# Fitting a minibinder to an archaeal plasmid stabilization protein

An isoleucine flanked by two glycines marks this site, in a loop that leads into a hydrophobic strand with a helix alongside. The target is a plasmid stabilization protein (possibly one domain of it) from unclassified Euryarchaeota, and the binder has 82 residues. Every structure and change in binding described here is a model's prediction, with no experiment behind it.

Target sequence: MGPRAVAAEKALQPKQRKKLEWWIARLKQDAFAGDQIPKALIPPQLATRSGLPAPIANAWRFELPLAHRGVYTVQSTPGIGAVVLILEILSHKDYDRLFGYG

Starting binder: MKLFTVEEIEQILEAVDNGEEVTVSVDFPENDPNQFRYLEEALEDFAEVARRRGRSYIIIIDPMPNGKFKLYVFRLPPPPNN

Predicted structure:
Amino acid sequence: MGPRAVAAEKALQPKQRKKLEWWIARLKQDAFAGDQIPKALIPPQLATRSGLPAPIANAWRFELPLAHRGVYTVQSTPGIGAVVLILEILSHKDYDRLFGYG
Amino acid sequence: MKLFTVEEIEQILEAVDNGEEVTVSVDFPENDPNQFRYLEEALEDFAEVARRRGRSYIIIIDPMPNGKFKLYVFRLPPPPNN
């Protein structure tokens, strides 16, 4: 699980939190419900910002109100089945900076 | 630091197996550089208990403000037999 200290300090608006809870309920039913980020576009900084011990093999995103995006990864962990790690919740500007669009 | 004892994990997965919705909140010290190591260790412990129970689960990890995490635990449905 990646750190969100900067994004967390900006506290989500109530409608963003409500939509995030909606997405969590959706991901409980289908871990792949988000939009897959093409592998070539996954920045290496996503893993280092998240403090994960292994490179991130896949990344997915979903939209939240006020042009925010959630970024998550799905891991197959032997014995569990699936783990969905929400790595970042970013404003549009921060997302573009992390993914190299700015 | 252990986020969960084995007994806590067994209680969580037993409740999930019985059809309950389980959400668990975890607090880390805000500046602890090891917080992700503790999480990885917890997931390994969850995997070991799940293996012994013979069931598959999905865990969704939602980072919260101030270094808190919320874990949502569900049993995965069996794959379709087609």

The binder's second strand pairs with the target's strand from Ala82 to Ile86. Its second helix covers target Ile80 and Val83, and its third strand meets the target helix bearing Glu21, Ile24 and Lys28. A script picks the mutations, always in the binder, and each variant is built on and compared with the current lead, initially the starting design.

## Variant 1

Tyr57→Gln, Phe69→Arg and Lys70→His together are strongly disfavored by the calculation. In the lead, Tyr57 of the second strand makes backbone hydrogen bonds to target Ile80 and Ala82. On the third strand, Phe69 has no consistent contact and Lys70 only grazes target Glu21. The variant finds no reliable binding position, so its contacts cannot identify the cause.

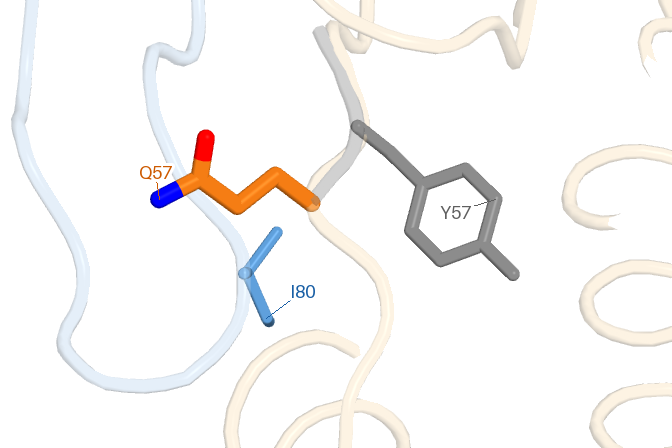
Tyr57→Gln beside target Ile80, with the old side chain in gray, the new one in orange and target residues in blue. Here and below, any dashes link polar atoms that lie close in one sampled model; the text follows the consensus of the predictions, so the two can differ.

## Variant 2

With Phe36→His, Leu43→Phe and Tyr72→Phe, predicted affinity decreases. In the lead, the second helix rests Phe36 on target Gly51 and Leu43 on Val83, while third-strand Tyr72 lies against target Ile24 and hydrogen-bonds to Glu21. The mutations add polarity at 36, add bulk at 43 and remove the hydroxyl at 72. Any could matter, and the model cannot place this variant with confidence.

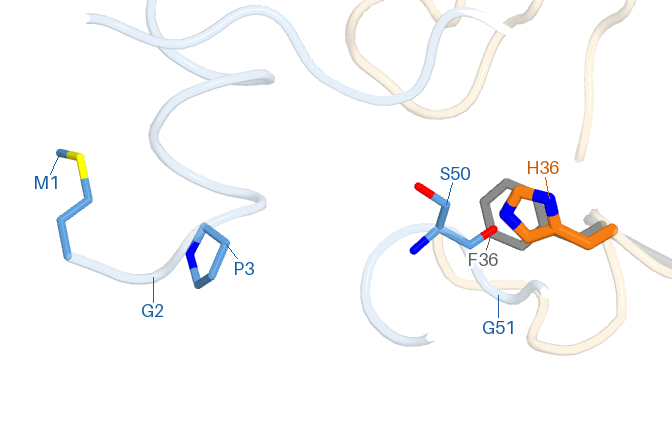
Phe36→His with target Met1, Gly2, Pro3, Ser50 and Gly51.

## Variant 3

Asp62→Gly with Phe74→Gln scores about level with the lead, which is retained. Second-strand Asp62 gives up its salt bridge to target Arg17, and the glycine just brushes Ile86. On the third strand, Gln74 leans on target Lys28 as the phenylalanine did, and binder Phe36 picks up target Pro53. The salt bridge appears dispensable, unless the other changes mask its loss.

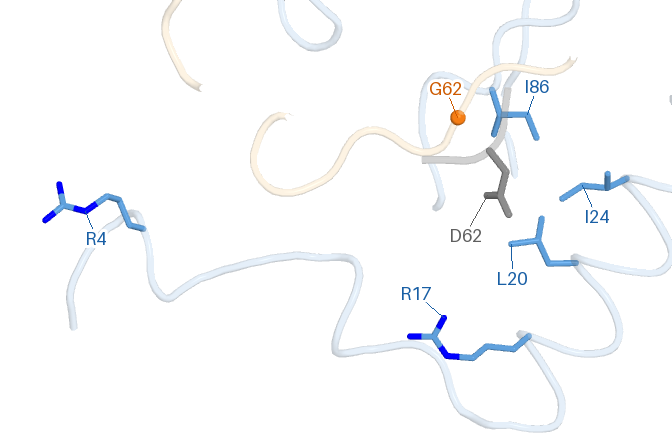
Asp62→Gly among target Arg17, Leu20, Ile24 and Ile86.

## Variant 4

The variant carrying Tyr57→Leu and Ile60→Tyr is predicted to bind far more weakly, and no dependable complex emerges. In the lead, Ile60 reaches from the second strand into a niche formed by target Ile24, Leu27, Lys28 and Val84. A tyrosine may be too large for it, though the loss of the ring at 57 could also be responsible.

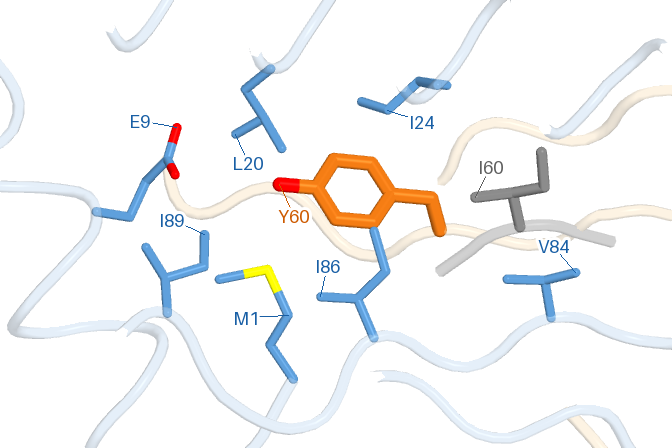
Ile60→Tyr near target Leu20, Ile24, Val84 and Ile86.

## Variant 5

Ala47→Met, Tyr57→Asp and Met64→Gly leave the binder much less likely to bind, by the model, and its placement is uncertain. Ala47, in the second helix, normally sits against target Ile80, where methionine may be crowded. Met64 only skims target Arg17. Aspartate and glycine are both poor strand formers, so the second strand may also be weakened at each end.

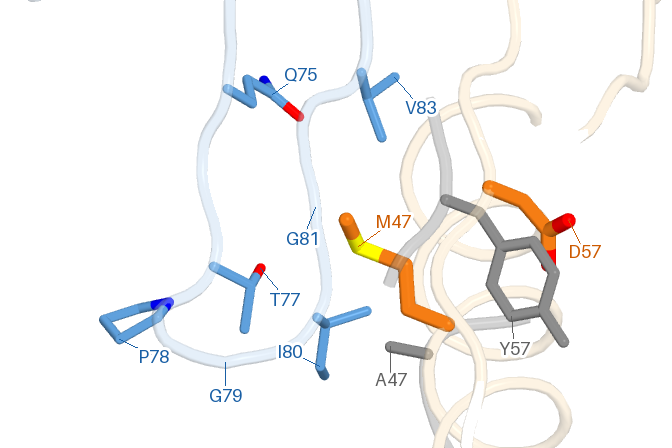
Ala47→Met and Tyr57→Asp around the target loop from Thr77 to Gly81.

## Variant 6

Leu43→Val plus Tyr57→Ile scores below the lead. Val43 still meets target Val83, and Ile57 keeps the backbone bonds to Ile80 and Ala82. The losses come elsewhere: binder Phe36 leaves target Gly51, Ile58 leaves Ala82, and Ile59 leaves Ile80. Keeping the backbone bonds at 57 does not, it seems, guarantee snug packing around them.

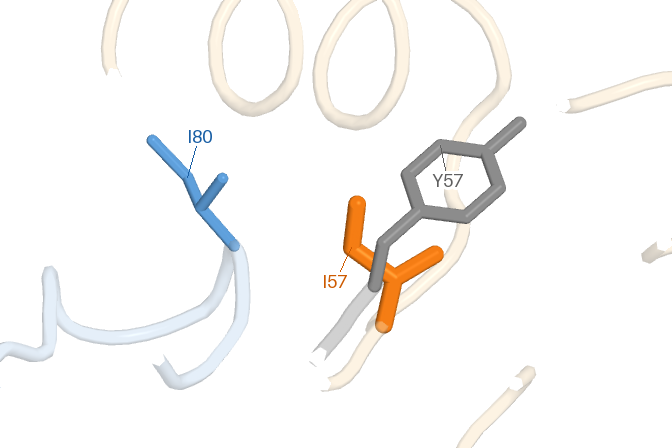
Tyr57→Ile next to target Ile80.

## Variant 7

For Leu39→Met with Ile60→Ser, predicted affinity decreases sharply and the model settles on no trustworthy arrangement. Leu39, in the second helix, has no lasting target contact in the lead. That makes position 60 the likelier cause, since a small polar serine would leave the greasy niche by target Ile24, Leu27 and Val84 largely empty.

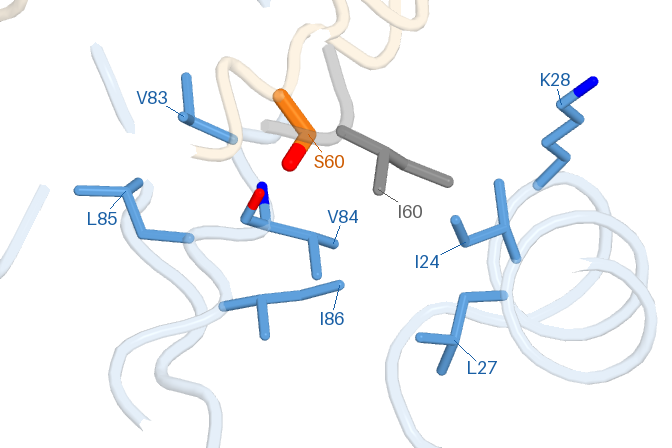
Ile60→Ser, laid onto the earlier design's pose, with target Ile24, Leu27, Lys28 and Val84.

## Variant 8

Asp62→Val alone is favored by the calculation and becomes the current lead. The salt bridge to target Arg17 gives way to light contact with Ile24 and Ile86, and binder Pro65 now rests on target Glu9. Valine's branched side chain suits both a strand and these nonpolar neighbors. That may be why it helps when glycine, which also removed the charge, brought no gain in variant 3.

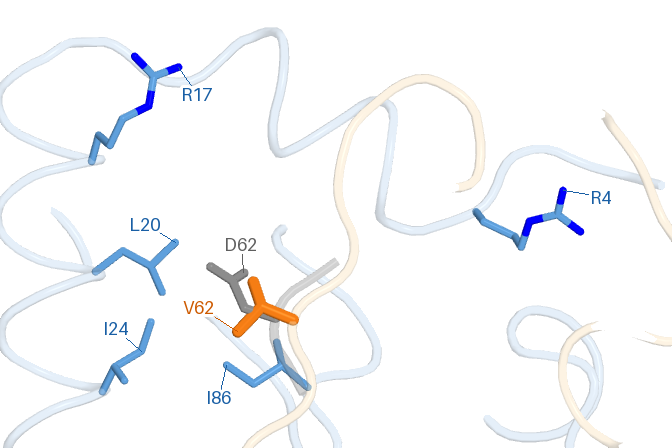
Asp62→Val among target Arg17, Leu20, Ile24 and Ile86.

## Variant 9

Combining Leu43→Val and Met64→Ile leaves predicted affinity essentially unchanged, so neither is kept. Position 43 holds on to target Val83 and swaps Ile80 for Thr77. Position 64 loses its faint contact with target Val6 and Glu9, while binder Phe36 trades target Gly51 for Leu85. Valine looks tolerable at 43, which casts suspicion on Tyr57→Ile in variant 6.

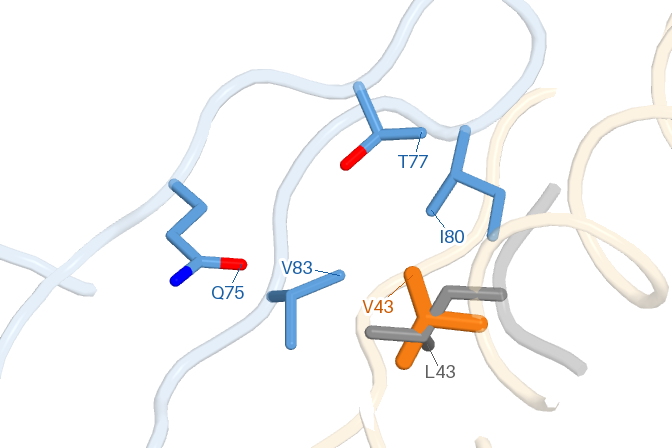
Leu43→Val with target Gln75, Thr77, Ile80 and Val83.

## Variant 10

With Ile60→Leu and Leu76→Lys, the binder is predicted to bind more weakly. Leu60 keeps target Ile24 and Val84 but misses Leu27 and Lys28, and the loop residue at 76 lets go of target Gly81. Binder Ile58 also loses target Lys28, Ala82 and Val84, despite new contacts elsewhere. Leucine and isoleucine are isomers, so shape may matter at 60, although the lysine could share the blame.

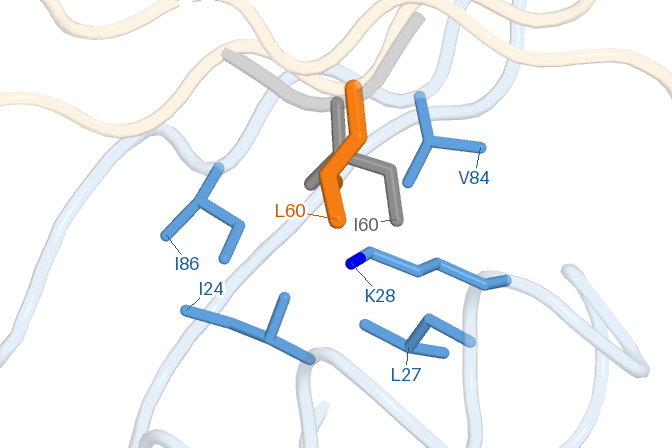
Ile60→Leu with target Ile24, Leu27, Lys28, Val84 and Ile86.

## Variant 11

Ile61→Tyr is neither favored nor disfavored by the calculation, and the lead stands. This second-strand position keeps its backbone bonds to target Val84 and Ile86 and its packing against Leu85. Binder Phe36 gains target Leu87 and loses Gly51, while binder Ile58 and Pro65 slip off Val84 and Glu9. There seems to be room for a ring here, but no net reward.

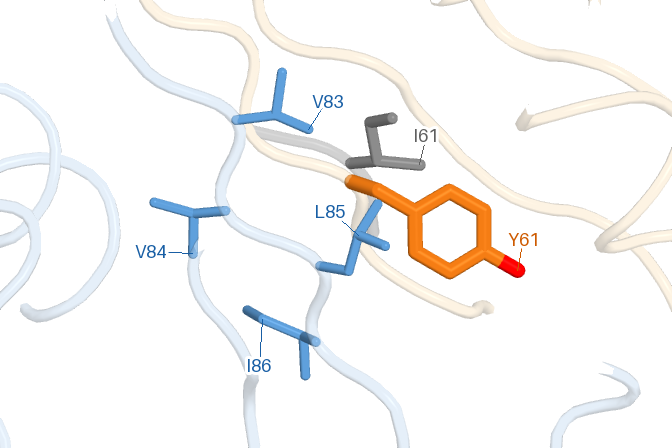
Ile61→Tyr along the target strand from Val83 to Ile86.

## Variant 12

Gln35→Gly, Tyr57→Phe and Tyr72→Arg together score below the lead. In the second helix, position 35 loses a glancing contact with target Arg4. Phe57 bonds through its backbone to target Ile80 as well as Ala82, but binder Ala47 loses Gly79. Arg72 forms a salt bridge with target Glu21 and gives up the packing on Ile24. The charge pair may not repay that loss, and glycine may also destabilize the helix.

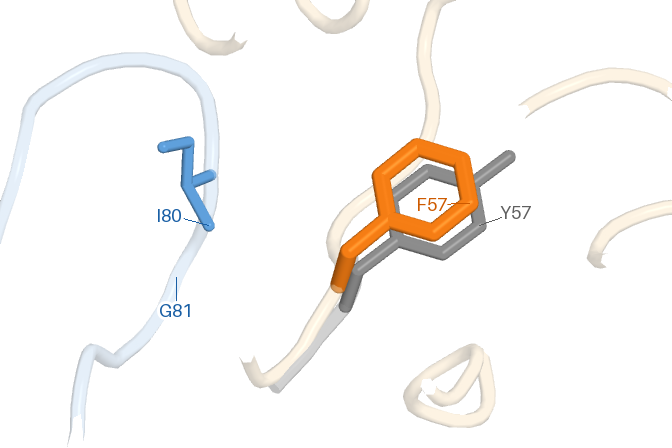
Tyr57→Phe beside target Ile80 and Gly81.

## Variant 13

With Ala50→Met and Met64→Trp, predicted affinity increases, and both pass into the new lead. In the second helix, Ala50 hardly reached target Gly79, whereas the longer methionine lies against Ile80. At 64, light contact shifts from target Val6 and Glu9 to Arg17 and Leu20. Binder Phe36 loses target Gly51. Covering more of Ile80 is a plausible source of the gain, but neither mutation is tested alone.

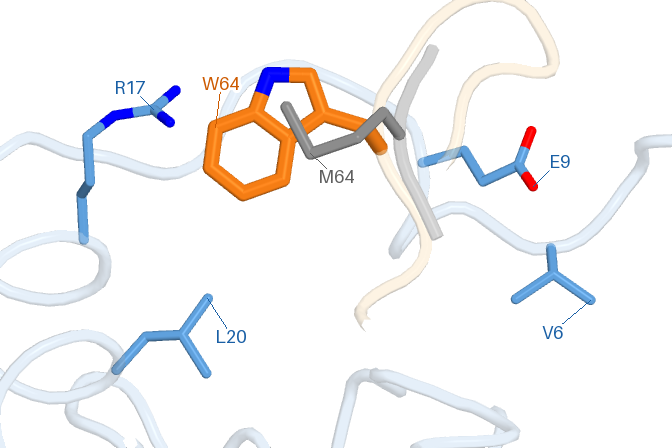
Met64→Trp with target Val6, Glu9, Arg17 and Leu20.

## Variant 14

Pro80→Leu scores much the same as the lead and is not carried forward. This position lies in the binder's tail, where neither residue makes a persistent target contact, so the leucine presumably has nothing to bury itself against.

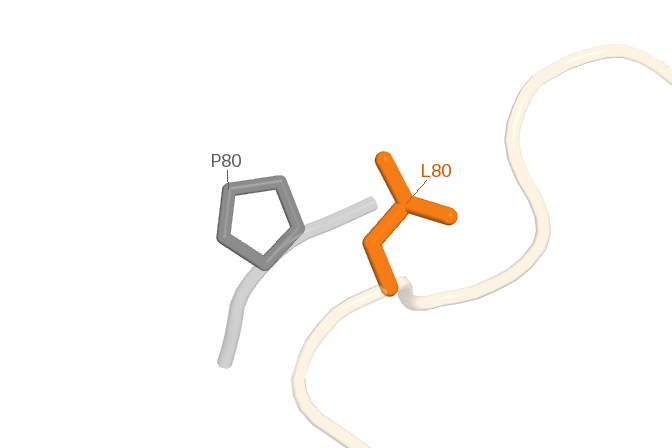
Pro80→Leu, with the old binder laid onto the new pose and no target residue close enough to draw.

## Variant 15

Ala47→Val, Tyr57→Glu and Ile58→Val make a binder that scores far below the lead, without a credible docked position. In the lead, Ala47 fits against target Gly79 and Ile80, Tyr57 bonds to the backbone of Gly81 and Ala82, and Ile58 covers Ala82. Added bulk, a new charge and a shorter side chain all land near the same target loop, and their effects cannot be separated.

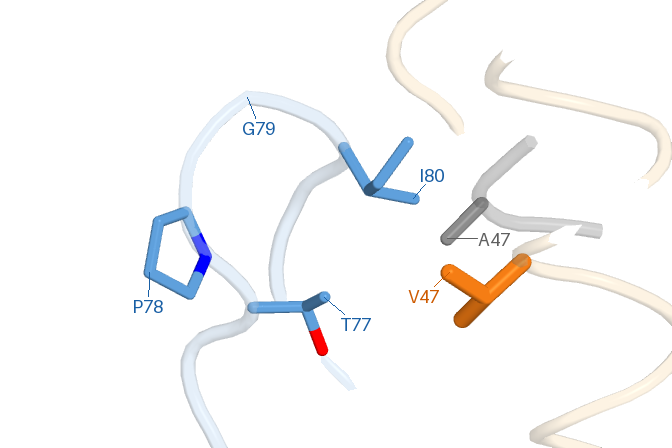
Ala47→Val facing target Thr77, Pro78, Gly79 and Ile80.

## Variant 16

The set Pro33→Ala, Ala47→Leu and Phe74→Val is less likely to bind, by the model. Loop position 33 stays out of steady contact. Although larger than alanine, Leu47 loses target Gly79 and scarcely reaches Ile80, which binder Leu43 also leaves. Val74 retains target Lys28 but not Ile24, and binder Tyr57 switches a backbone bond from target Gly81 to Ile80. Bulk at 47 may be nudging the target loop away.

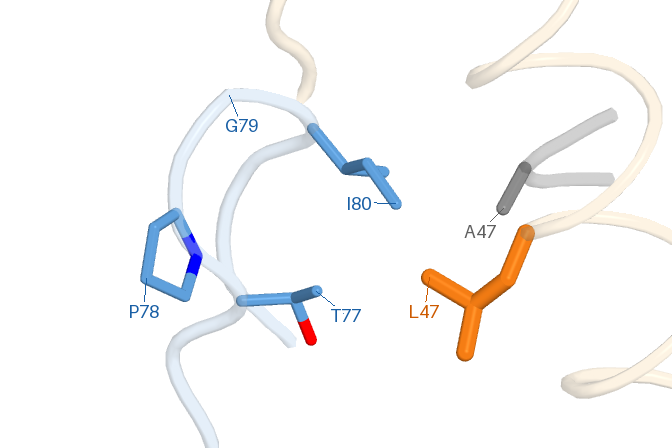
Ala47→Leu facing target Thr77, Pro78, Gly79 and Ile80.

## Variant 17

With Val26→Ile, Phe36→Trp and Pro63→Val, the binder is predicted to bind more tightly, and all are kept. Position 26, in the first strand, stays off the interface. Trp36 retains target Ser50, Leu52 and Leu85, extends over Gly51, Pro53 and Leu87, and hydrogen-bonds to the Ser50 backbone.

In the second strand, Pro63 only packed against target Ile86. Valine has the backbone NH that proline lacks, and it hydrogen-bonds to Ile86 while leaning on Leu87. Binder Ile60 gains target Ile86 and Trp64 gains Glu9 and Leu12, though Val62 loses Ile24. Both the larger ring and the longer strand pairing plausibly contribute.

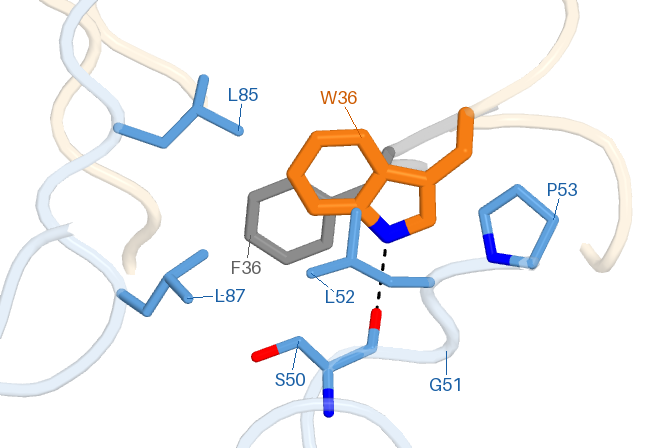
Phe36→Trp with target Ser50, Gly51, Leu52, Pro53, Leu85 and Leu87.

## The resulting design

Variant 17 is the best overall. It carries Val26→Ile, Phe36→Trp, Ala50→Met, Asp62→Val, Pro63→Val and Met64→Trp, and it scores far above the starting binder, with a confidently modelled interface.

Final binder: MKLFTVEEIEQILEAVDNGEEVTVSIDFPENDPNQWRYLEEALEDFAEVMRRRGRSYIIIIVVWPNGKFKLYVFRLPPPPNN

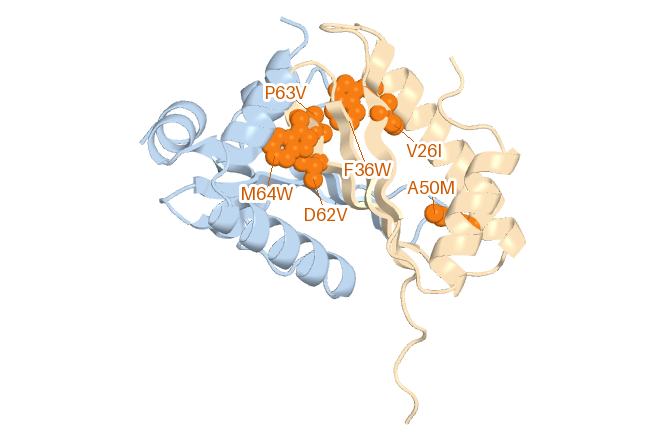
The final complex, with the target in pale blue, the binder in pale orange and side chains that differ from the start as orange spheres.

## What this target wants from a binder

The predictions favor a binder strand that pairs with the target backbone from Gly81 to Ile86, using positions 57, 59, 61 and 63. Along it, they favor isoleucine at 60 for the niche by target Ile24 and Leu27, either isoleucine or tyrosine at 61, and valine at 62 and 63 in place of aspartate and proline. Of the retained mutations, only Val62 is shown to help on its own.

Around that strand, the favored designs cover nonpolar surface. Binder Trp36 spans target Ser50 to Pro53 along with Leu85 and Leu87, and binder Trp64 meets target Glu9, Leu12, Leu20 and Ile89. Target Ile80 is enclosed by the binder's Leu43, Met50, Ile59 and small Ala47. Binder Tyr72 and Phe74 cover target Ile24, with the tyrosine also bonding to Glu21.

The calculations argue against replacing Tyr57, Ile60 or Tyr72 and against enlarging Ala47. Every variant that does so scores lower, though each carries other mutations too, and the contacts do not explain why 57 should need tyrosine. At this site, close nonpolar packing and backbone pairing appear to count for more in the model than salt bridges.